The binder covers a surface of a bacterial YjbQ family protein made up of one helix, two arginine-rich loops and the acidic C-terminal tail. It is an antibody Fv. All structures and binding effects described here come from computation, not experiment.

Target sequence: MESFTVDTPGRDGMVEITDRVAQAISRSARRGGVAQIFVMHTTAGLCVNENADPDVVHDLLKEFDRLFPWEQPFHRHAEGNTAAHAKAILTGNSIAVPLRRNGRLDLGTWQGIYLCEFDGPRTRTVKVVVLEEANDDKID

Starting Fv: VH: EVKLEESGGGLVQPGGSMKLSCAASGFKFSNYVIDWVRQSPEKGLEWVAEIDKSNGDIAIHYAESVKGRFTVSRDDSKSSVYLQMNSLRAEDTGIYYCSGDNYDYWGQGTLVTVSA VL: QVVLTQSPGIMSASPGEKVTITCSASSSAGAVYWFQQKPGTSPKLWIYSTSKLASGVPARFRGSGSGTSYSLTISRMEAEDAATYYCQQKLLDTYTFGGGTKLEIK

Computed backbone of the complex, before any changes:
């Protein structure tokens, strides 16, 4: 199991972590399988999304704010960050990414892995577990 | 027993073409990774290209030095992978190996000599 | 692309000596693979994922490192260990080998 940290720059943000995940799995994965990725927090999430156009990130953060305004009259949570918890639940705290037979992340050309910060700036912990496939293609 | 065998090497003039074959036996060709690696006295080992088949999906990658000139293809029914080499240069001279299953298996190599 | 620089290029060791071969990367490599090759034969995978020994590799071999600095160590040199050793990185879609280290027996 691999672990790393991400420093997030503001209250809301999406930080691409694809290369960090690739480095983490290279230390344990040689073959096909699944990379299970988990963020260790209740106000941050994970997703796979387009990494080619930064306007996608900008637009998505605005959509999240439209769905979950920071303040609502029914919020009772003492820390005042209920919107961050809601956004984190919506994106989820784990994703599974397939590994190719050569052990590399099986992502489409424009896909990146993002840590989604909803209550930053903070240091966030990401864990990666590799579940390898059995290699039974050999004929004896 | 898993075996890989390269064939198709020989002498060719600069600008010429050549097709190498890598024939596999002893394992299923349902999902696989095959790498082409070449070797010369001047450069040692040099990765050339990789083809992987993962859940029916094919991905092929090339070293920058061969992009646009070399093409990998396959015939899964013959358990074979091919390296088509076009616009050959003197620096392409070397022994060409195919290697399988993330370098667990290696062929004996086939010599390619590019010389005027 | 990541450039791998091996050191030394050639070395000799007596039986029983500790041997260390280094592989330096121009940027973080994540992990490296090591290959052994004897004259007239194909390369063999020797160490994978930086520190894991391939099948049949003697326990006197050890791989280590992280980031930009990696090494292969033989705790006690044996005559059969004389060979050329190559490191390789496989991060991203461009794979590169080091230039090799020729290890000779004294």
């Amino acid at each position: 199991m691999e672990s790393f940290t991400v420093d997030t720059p503001g209250r809301d943000g999406m930080v691409e972590i694809t290369d960090r995940v690739a480095q983490a799995i290279s230390r344990s994965a040689r073959r096909g399988g699944v990379a299970q990725i988990f963020v260790m927090h209740t106000t941050a999430g994970l997703c796979v999304n387009e990494n080619a156009d930064p306007d996608v990130v900008h637009d998505l953060l605005k959509e999240f704010d439209r769905l979950f305004p920071w303040e609502q009259p029914f919020h009772r949570h003492a820390e005042g960050n209920t919107a961050a918890h809601a956004k984190a639940i919506l994106t989820g705290n784990s994703i599974a990414v397939p590994l190719r037979r050569n052990g590399r992340l099986d992502l489409g050309t424009w896909q990146g892995i993002y840590l989604c910060e909803f209550d930053g700036p903070r240091t966030r912990t990401v864990k990666v577990v590799v579940l390898e496939e059995a290699n039974d293609d050999k004929i004896d | 027993e898993v075996k890989l065998e390269e064939s198709g090497g020989g002498l060719v003039q600069p600008g010429g073409s050549m097709k190498l074959s890598c024939a596999a036996s002893g394992f299923k060709f349902s999902n696989y990774v095959i790498d082409w690696v070449r070797q010369s006295p001047e450069k040692g080992l040099e990765w050339v290209a990789e083809i992987d088949k993962s859940n029916g999906d094919i991905a092929i990658h090339y070293a920058e030095s061969v992009k646009g000139r070399f093409t990998v293809s396959r015939d899964d029914s013959k358990s074979s992978v091919y390296l088509q080499m076009n616009s050959l240069r003197a620096e392409d001279t070397g022994i060409y190996y195919c290697s399988g299953d993330n370098y667990d298996y290696w062929g004996q190599g086939t010599l390619v000599t590019v010389s005027a | 692309q990541v450039v791998l620089t091996q050191s030394p290029g050639i070395m000799s060791a007596s039986p029983g000596e500790k041997v260390t071969i280094t592989c330096s990367a121009s940027s973080s490599a994540g992990a490296v693979y090591w290959f052994q090759q004897k004259p007239g034969t194909s390369p063999k995978l020797w160490i994978y994922s930086t520190s894991k020994l391939a099948s049949g590799v003697p326990a006197r071999f050890r791989g280590s490192g992280s980031g930009t600095s990696y090494s292969l160590t033989i705790s006690r040199m044996e005559a059969e260990d004389a060979a050329t050793y190559y490191c390789q990185q496989k991060l991203l879609d461009t794979y590169t080998f080091g230039g090799g280290t020729k290890l000779e027996i004294k």

H: and L: mark the binder's heavy and light chains, each numbered sequentially, and unprefixed residues belong to the target. The helical patch spans D19 to S26, the loops R27 to R31 and R100 to D106, and the tail E133 to I139. Each mutant is compared with the baseline, the best design up to that point.

## Mutant 1: H:K28L, L:G30D

H:K28L in CDR-H1 and L:G30D in CDR-L1 leave predicted binding about the same, and neither is kept. Like the lysine, H:L28 lies against D137 and I139 and hydrogen-bonds to D137 backbone to backbone, so these contacts do not appear to need a positive charge. L:D30 rests on Q23, which the glycine only grazed, but nearby L:S28 loses its hydrogen bond to Q23.

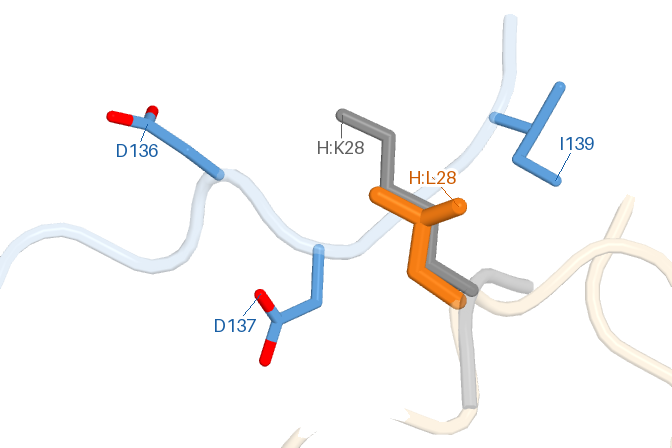
H:K28L beside D136, D137 and I139, with the old side chain gray, the new one orange and the target's residues blue. The close-ups each come from a single predicted structure, whose polar contacts are dashed; the text goes by what most predictions agree on, which may be fewer bonds.

## Mutant 2: L:Y33F, L:L92Y

With L:Y33F in CDR-L1 and L:L92Y in CDR-L3, the Fv is predicted to bind better, and both mutations enter the baseline. L:F33 contacts R30 as the tyrosine did. L:Y92 retains the backbone hydrogen bond to R104, and its larger ring also reaches D19. Elsewhere, H:D52 gains hydrogen bonds to the backbone of R101 and N102. The added helix contact is a plausible contributor, though the mutations are not tested separately.

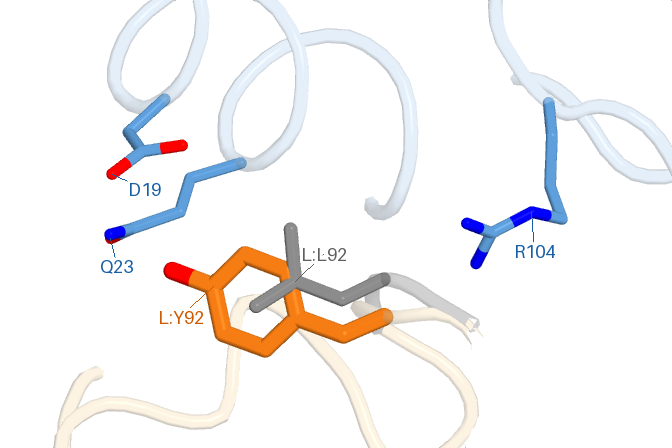
L:L92Y with D19, Q23 and R104.

## Mutant 3: H:I58Y, H:D104Y, L:L91I

Combining H:I58Y in CDR-H2, H:D104Y in CDR-H3 and L:L91I in CDR-L3 gives a large predicted loss, and the baseline stands. The mutant cannot be placed reliably on the target, so only the old contacts offer clues. H:I58 hardly meets R100, L:L91 sits against A22 and Q23, and H:D104 forms salt bridges with R30 and R31. Removing the carboxylate from these arginines is a likely cause, although any of the mutations could contribute.

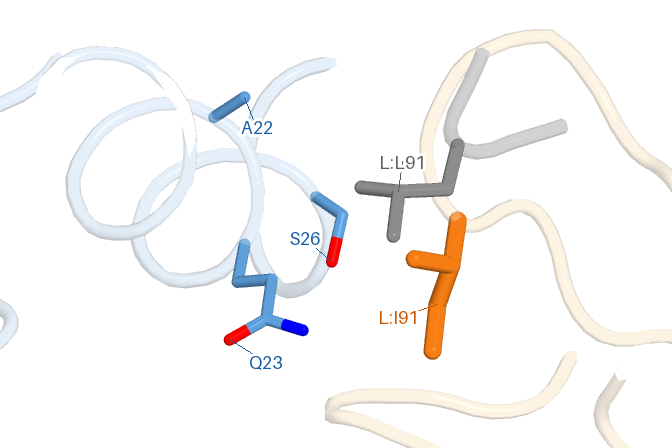
L:L91I with A22, Q23 and S26.

## Mutant 4: H:Y32N, L:Y95K

Computed binding is essentially unchanged by H:Y32N in CDR-H1 and L:Y95K in CDR-L3, so neither is carried forward. H:Y32 and its replacement both only brush R101. L:Y95 is marginal to N102 and R104 in this baseline, and the lysine puts a positive charge near R104. A new salt bridge from H:E50 to R104 may offset that repulsion.

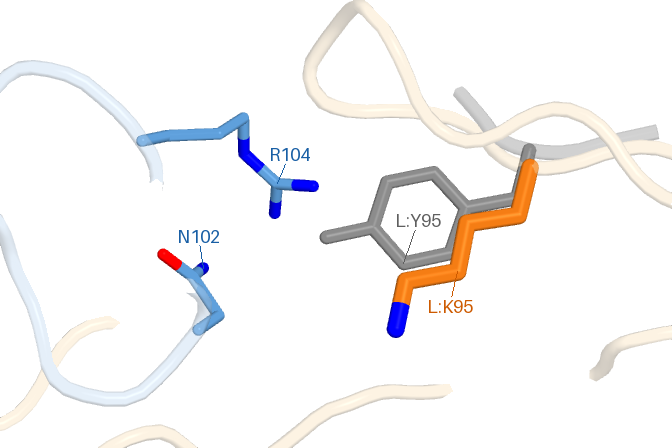
L:Y95K with N102 and R104.

## Mutant 5: L:L91Q, L:Y95D

The CDR-L3 pair L:L91Q and L:Y95D is predicted to bind worse and is dropped. L:D95 makes a salt bridge with R104, but L:K90 now brings its positive charge close to that arginine. L:Q91 still meets Q23 while losing the leucine's contact with A22 and its backbone hydrogen bond to R104. A polar amide probably suits the methyl group of A22 less well than leucine does, and the new ion pair evidently fails to make up for the losses.

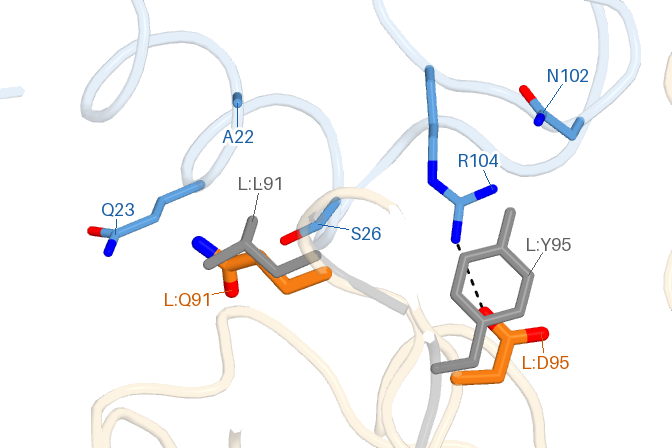
L:L91Q and L:Y95D with A22, Q23, S26, N102 and R104.

## Mutant 6: L:S49N

L:S49N in CDR-L2 yields a predicted gain and joins the baseline. The serine only skims the stretch from S26 to A29. Asparagine hydrogen-bonds to the backbone of R27, S28 and A29 and nestles against R27 and S28. L:G30 also gains a backbone hydrogen bond to S26, while L:F33 loses contact with R30. The longer amide, both a donor and an acceptor, seems well matched to the exposed main chain at the end of the helix.

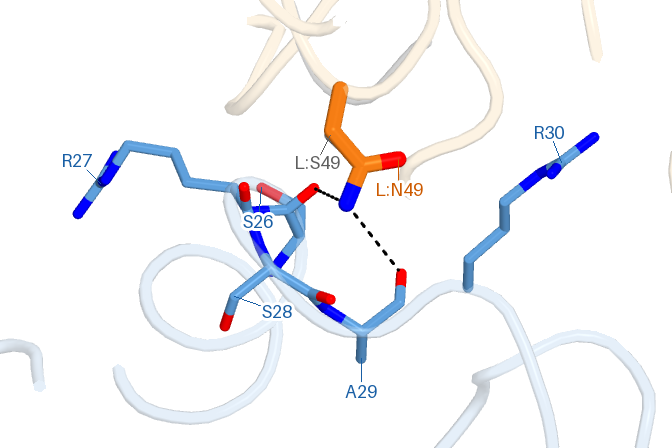
L:S49N with S26, R27, S28, A29 and R30.

## Mutant 7: H:S30K, L:K90R, L:T94P

Computed binding goes up with H:S30K in CDR-H1 plus L:K90R and L:T94P in CDR-L3, and all three are retained. L:R90 makes a backbone hydrogen bond to R104, which the lysine scarcely reached, while L:Y92 gives up its own. Neither H:30 nor L:94 has a lasting target contact before or after. Proline may stiffen CDR-L3, but the contacts neither clearly explain the result nor single out a mutation.

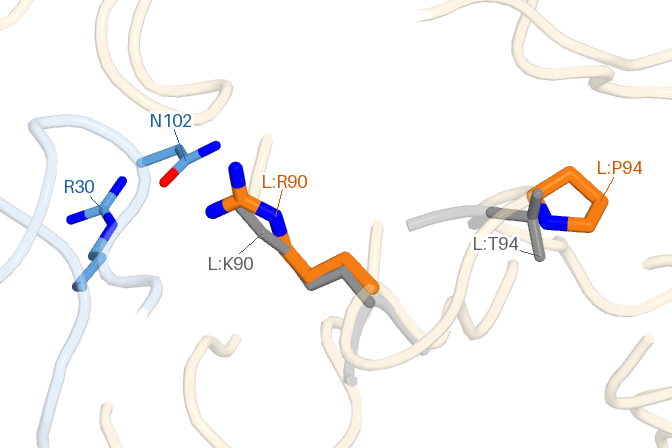
L:K90R and L:T94P with R30 and N102.

## Mutant 8: H:S54Q

Predicted binding is weaker with H:S54Q in CDR-H2, so the serine stays. Glutamine preserves the hydrogen bond to the R101 backbone but no longer fits against R100. Farther away, H:G26 and H:K28 lose their hydrogen bonds to the tail backbone at D136, D137 and I139. The longer side chain may shift how the heavy chain sits.

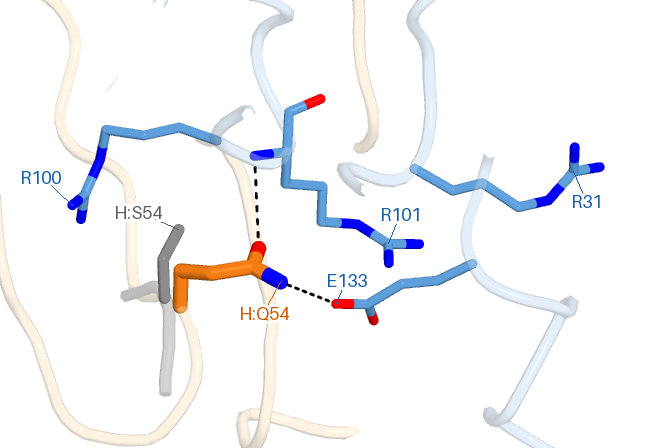
H:S54Q with R31, R100, R101 and E133.

## Mutant 9: H:D57N

H:D57N in CDR-H2 makes little difference to computed binding and is not adopted. The aspartate forms a salt bridge with R100 but also lies near the negative D106. Asparagine keeps the backbone hydrogen bond to R100, replaces the salt bridge with a neutral hydrogen bond and removes the repulsion. These effects may roughly cancel.

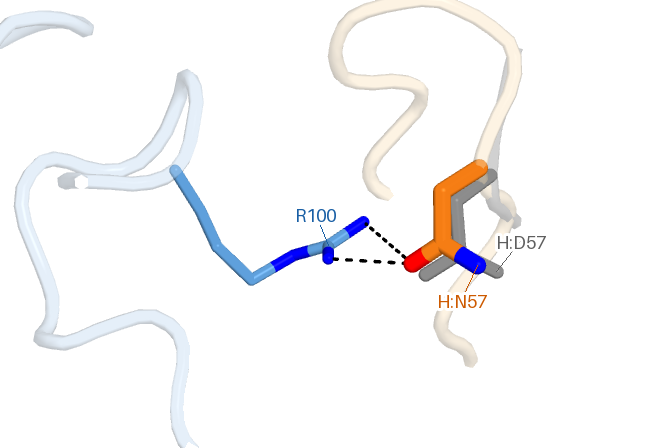
H:D57N with R100.

## Mutant 10: H:N102V

With H:N102V in CDR-H3, predicted binding holds about level, and the baseline is unchanged. Valine still rests on R30 and bonds to it through its own backbone, but cannot make the amide's hydrogen bonds to the main chain of R30 and R101. Neighbouring H:D101 picks up a salt bridge with R101 and a backbone hydrogen bond to R31, which may compensate.

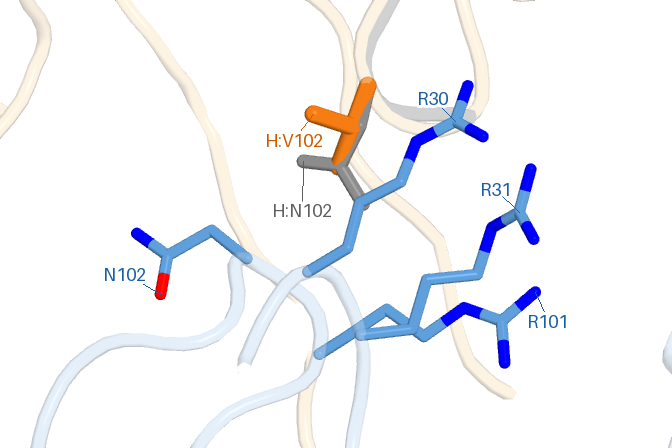
H:N102V with R30, R31, R101 and N102.

## Mutant 11: H:D52N, L:N49D

Computed binding goes down sharply with H:D52N in CDR-H2 and L:N49D in CDR-L2, and both are discarded. No dependable binding mode emerges. In the baseline, H:D52 pairs with R100 and hydrogen-bonds to the N102 backbone, while L:N49 contacts R27 and the A29 backbone. The first mutation removes the charge needed for a salt bridge, and the second removes a donor suited to backbone carbonyls. Either could be responsible.

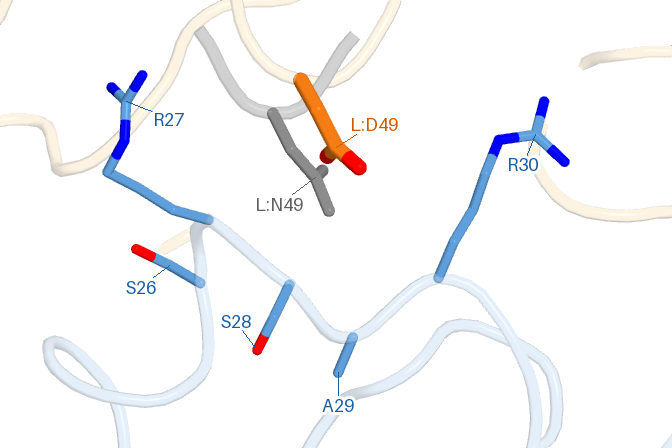
L:N49D with S26, R27, S28, A29 and R30.

## Mutant 12: H:D52G, H:D104E, L:Y48E

The mutant carrying H:D52G, H:D104E and the framework mutation L:Y48E is predicted to bind far worse and is set aside. Its position on the target is also uncertain. Glycine removes the side chain that pairs with R100, H:E104 keeps its charge but lengthens the reach toward R30 and R31, and L:E48 takes away the ring lying against R30. Together with mutants 3 and 11, this suggests that H:D52 and H:D104 are anchors, though neither is mutated alone.

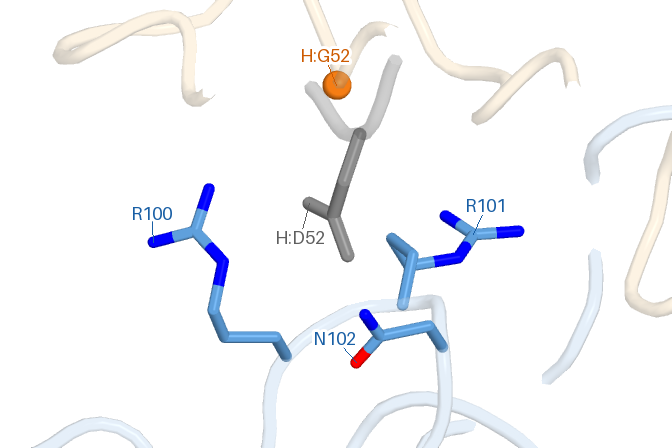
H:D52G with R100, R101 and N102, the mutant laid onto the earlier design's pose.

## Mutant 13: H:S54N, L:L91I

Pairing H:S54N in CDR-H2 with L:L91I in CDR-L3 produces a predicted loss, and neither is kept. H:N54 leans on R101 but loses the serine's contact with R100 and its hydrogen bond to the R101 backbone. The β-branched L:I91 meets S26 instead of A22 and Q23, and no longer bonds to R104. Both positions appear sensitive to shape. Since this mutant still has a defined pose, L:L91I alone probably does not account for mutant 3.

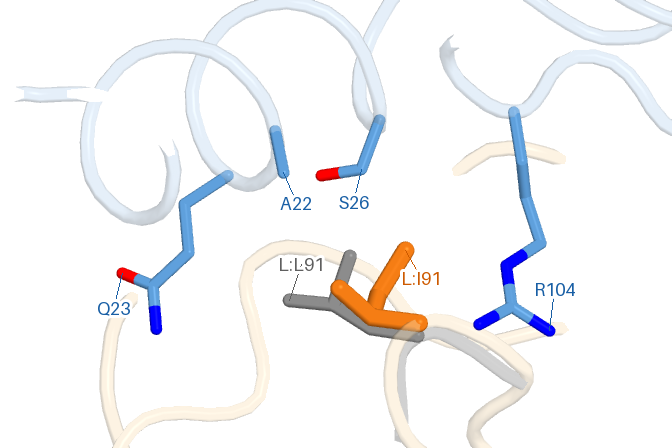
L:L91I with A22, Q23, S26 and R104.

## Mutant 14: L:L91P

With L:L91P in CDR-L3, predicted binding is much weaker, and the leucine remains. Proline touches A22 but loses Q23 and the backbone hydrogen bond to R104. Its ring constrains the main chain and leaves no amide hydrogen, which may distort the loop. Glutamine and isoleucine also lose this bond and part of the helix contact, suggesting that leucine's shape lets the loop hold both.

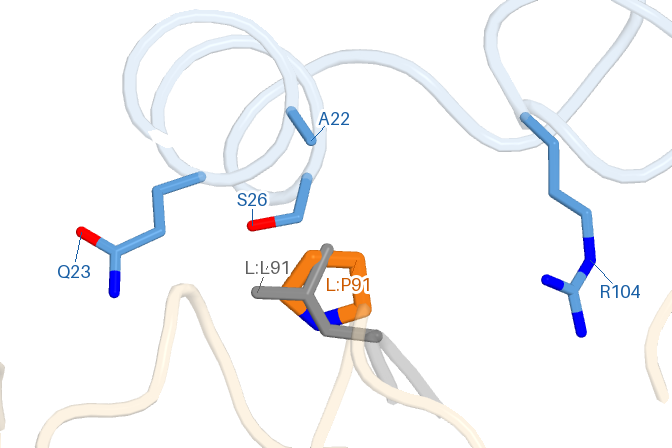
L:L91P with A22, Q23, S26 and R104.

## What the predictions favor

The best design is mutant 7, which carries H:S30K, L:Y33F, L:S49N, L:K90R, L:L92Y and L:T94P. It is predicted to bind far better than the starting Fv, with a confidently modelled interface.

Final Fv: VH: EVKLEESGGGLVQPGGSMKLSCAASGFKFKNYVIDWVRQSPEKGLEWVAEIDKSNGDIAIHYAESVKGRFTVSRDDSKSSVYLQMNSLRAEDTGIYYCSGDNYDYWGQGTLVTVSA VL: QVVLTQSPGIMSASPGEKVTITCSASSSAGAVFWFQQKPGTSPKLWIYNTSKLASGVPARFRGSGSGTSYSLTISRMEAEDAATYYCQQRLYDPYTFGGGTKLEIK

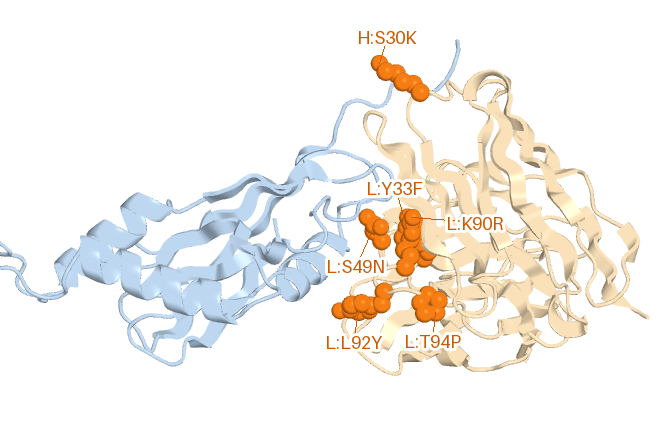
The final complex, with the target pale blue, the binder pale orange and side chains that differ from the start as orange spheres.

On the arginine-rich loops, the predictions favor short acidic side chains: H:D52 against R100, and H:D104 against R30 and R31, with the ring of L:Y48 alongside R30. They also favor a small serine at H:54. Along the helix they prefer leucine at L:91 against A22 and Q23, and an asparagine at L:49 to engage the backbone just beyond it. Tyrosine at L:92, reaching D19 and Q23, is favored in combination with L:F33. CDR-L3 holds R104 through backbone hydrogen bonds and L:D93, while CDR-H1 binds the tail largely through its main chain.

H:28, H:57 and H:102 tolerate the substitutions tried, without a predicted gain. The changes to avoid are proline at L:91 and glutamine at H:54. On the less direct evidence of combined mutations, so are other replacements at those positions, changes to H:D52 or H:D104, and aspartate at L:49. Adding acid is not enough on this arginine-rich surface, since a new salt bridge can accompany a predicted loss when existing packing and backbone bonds are disturbed.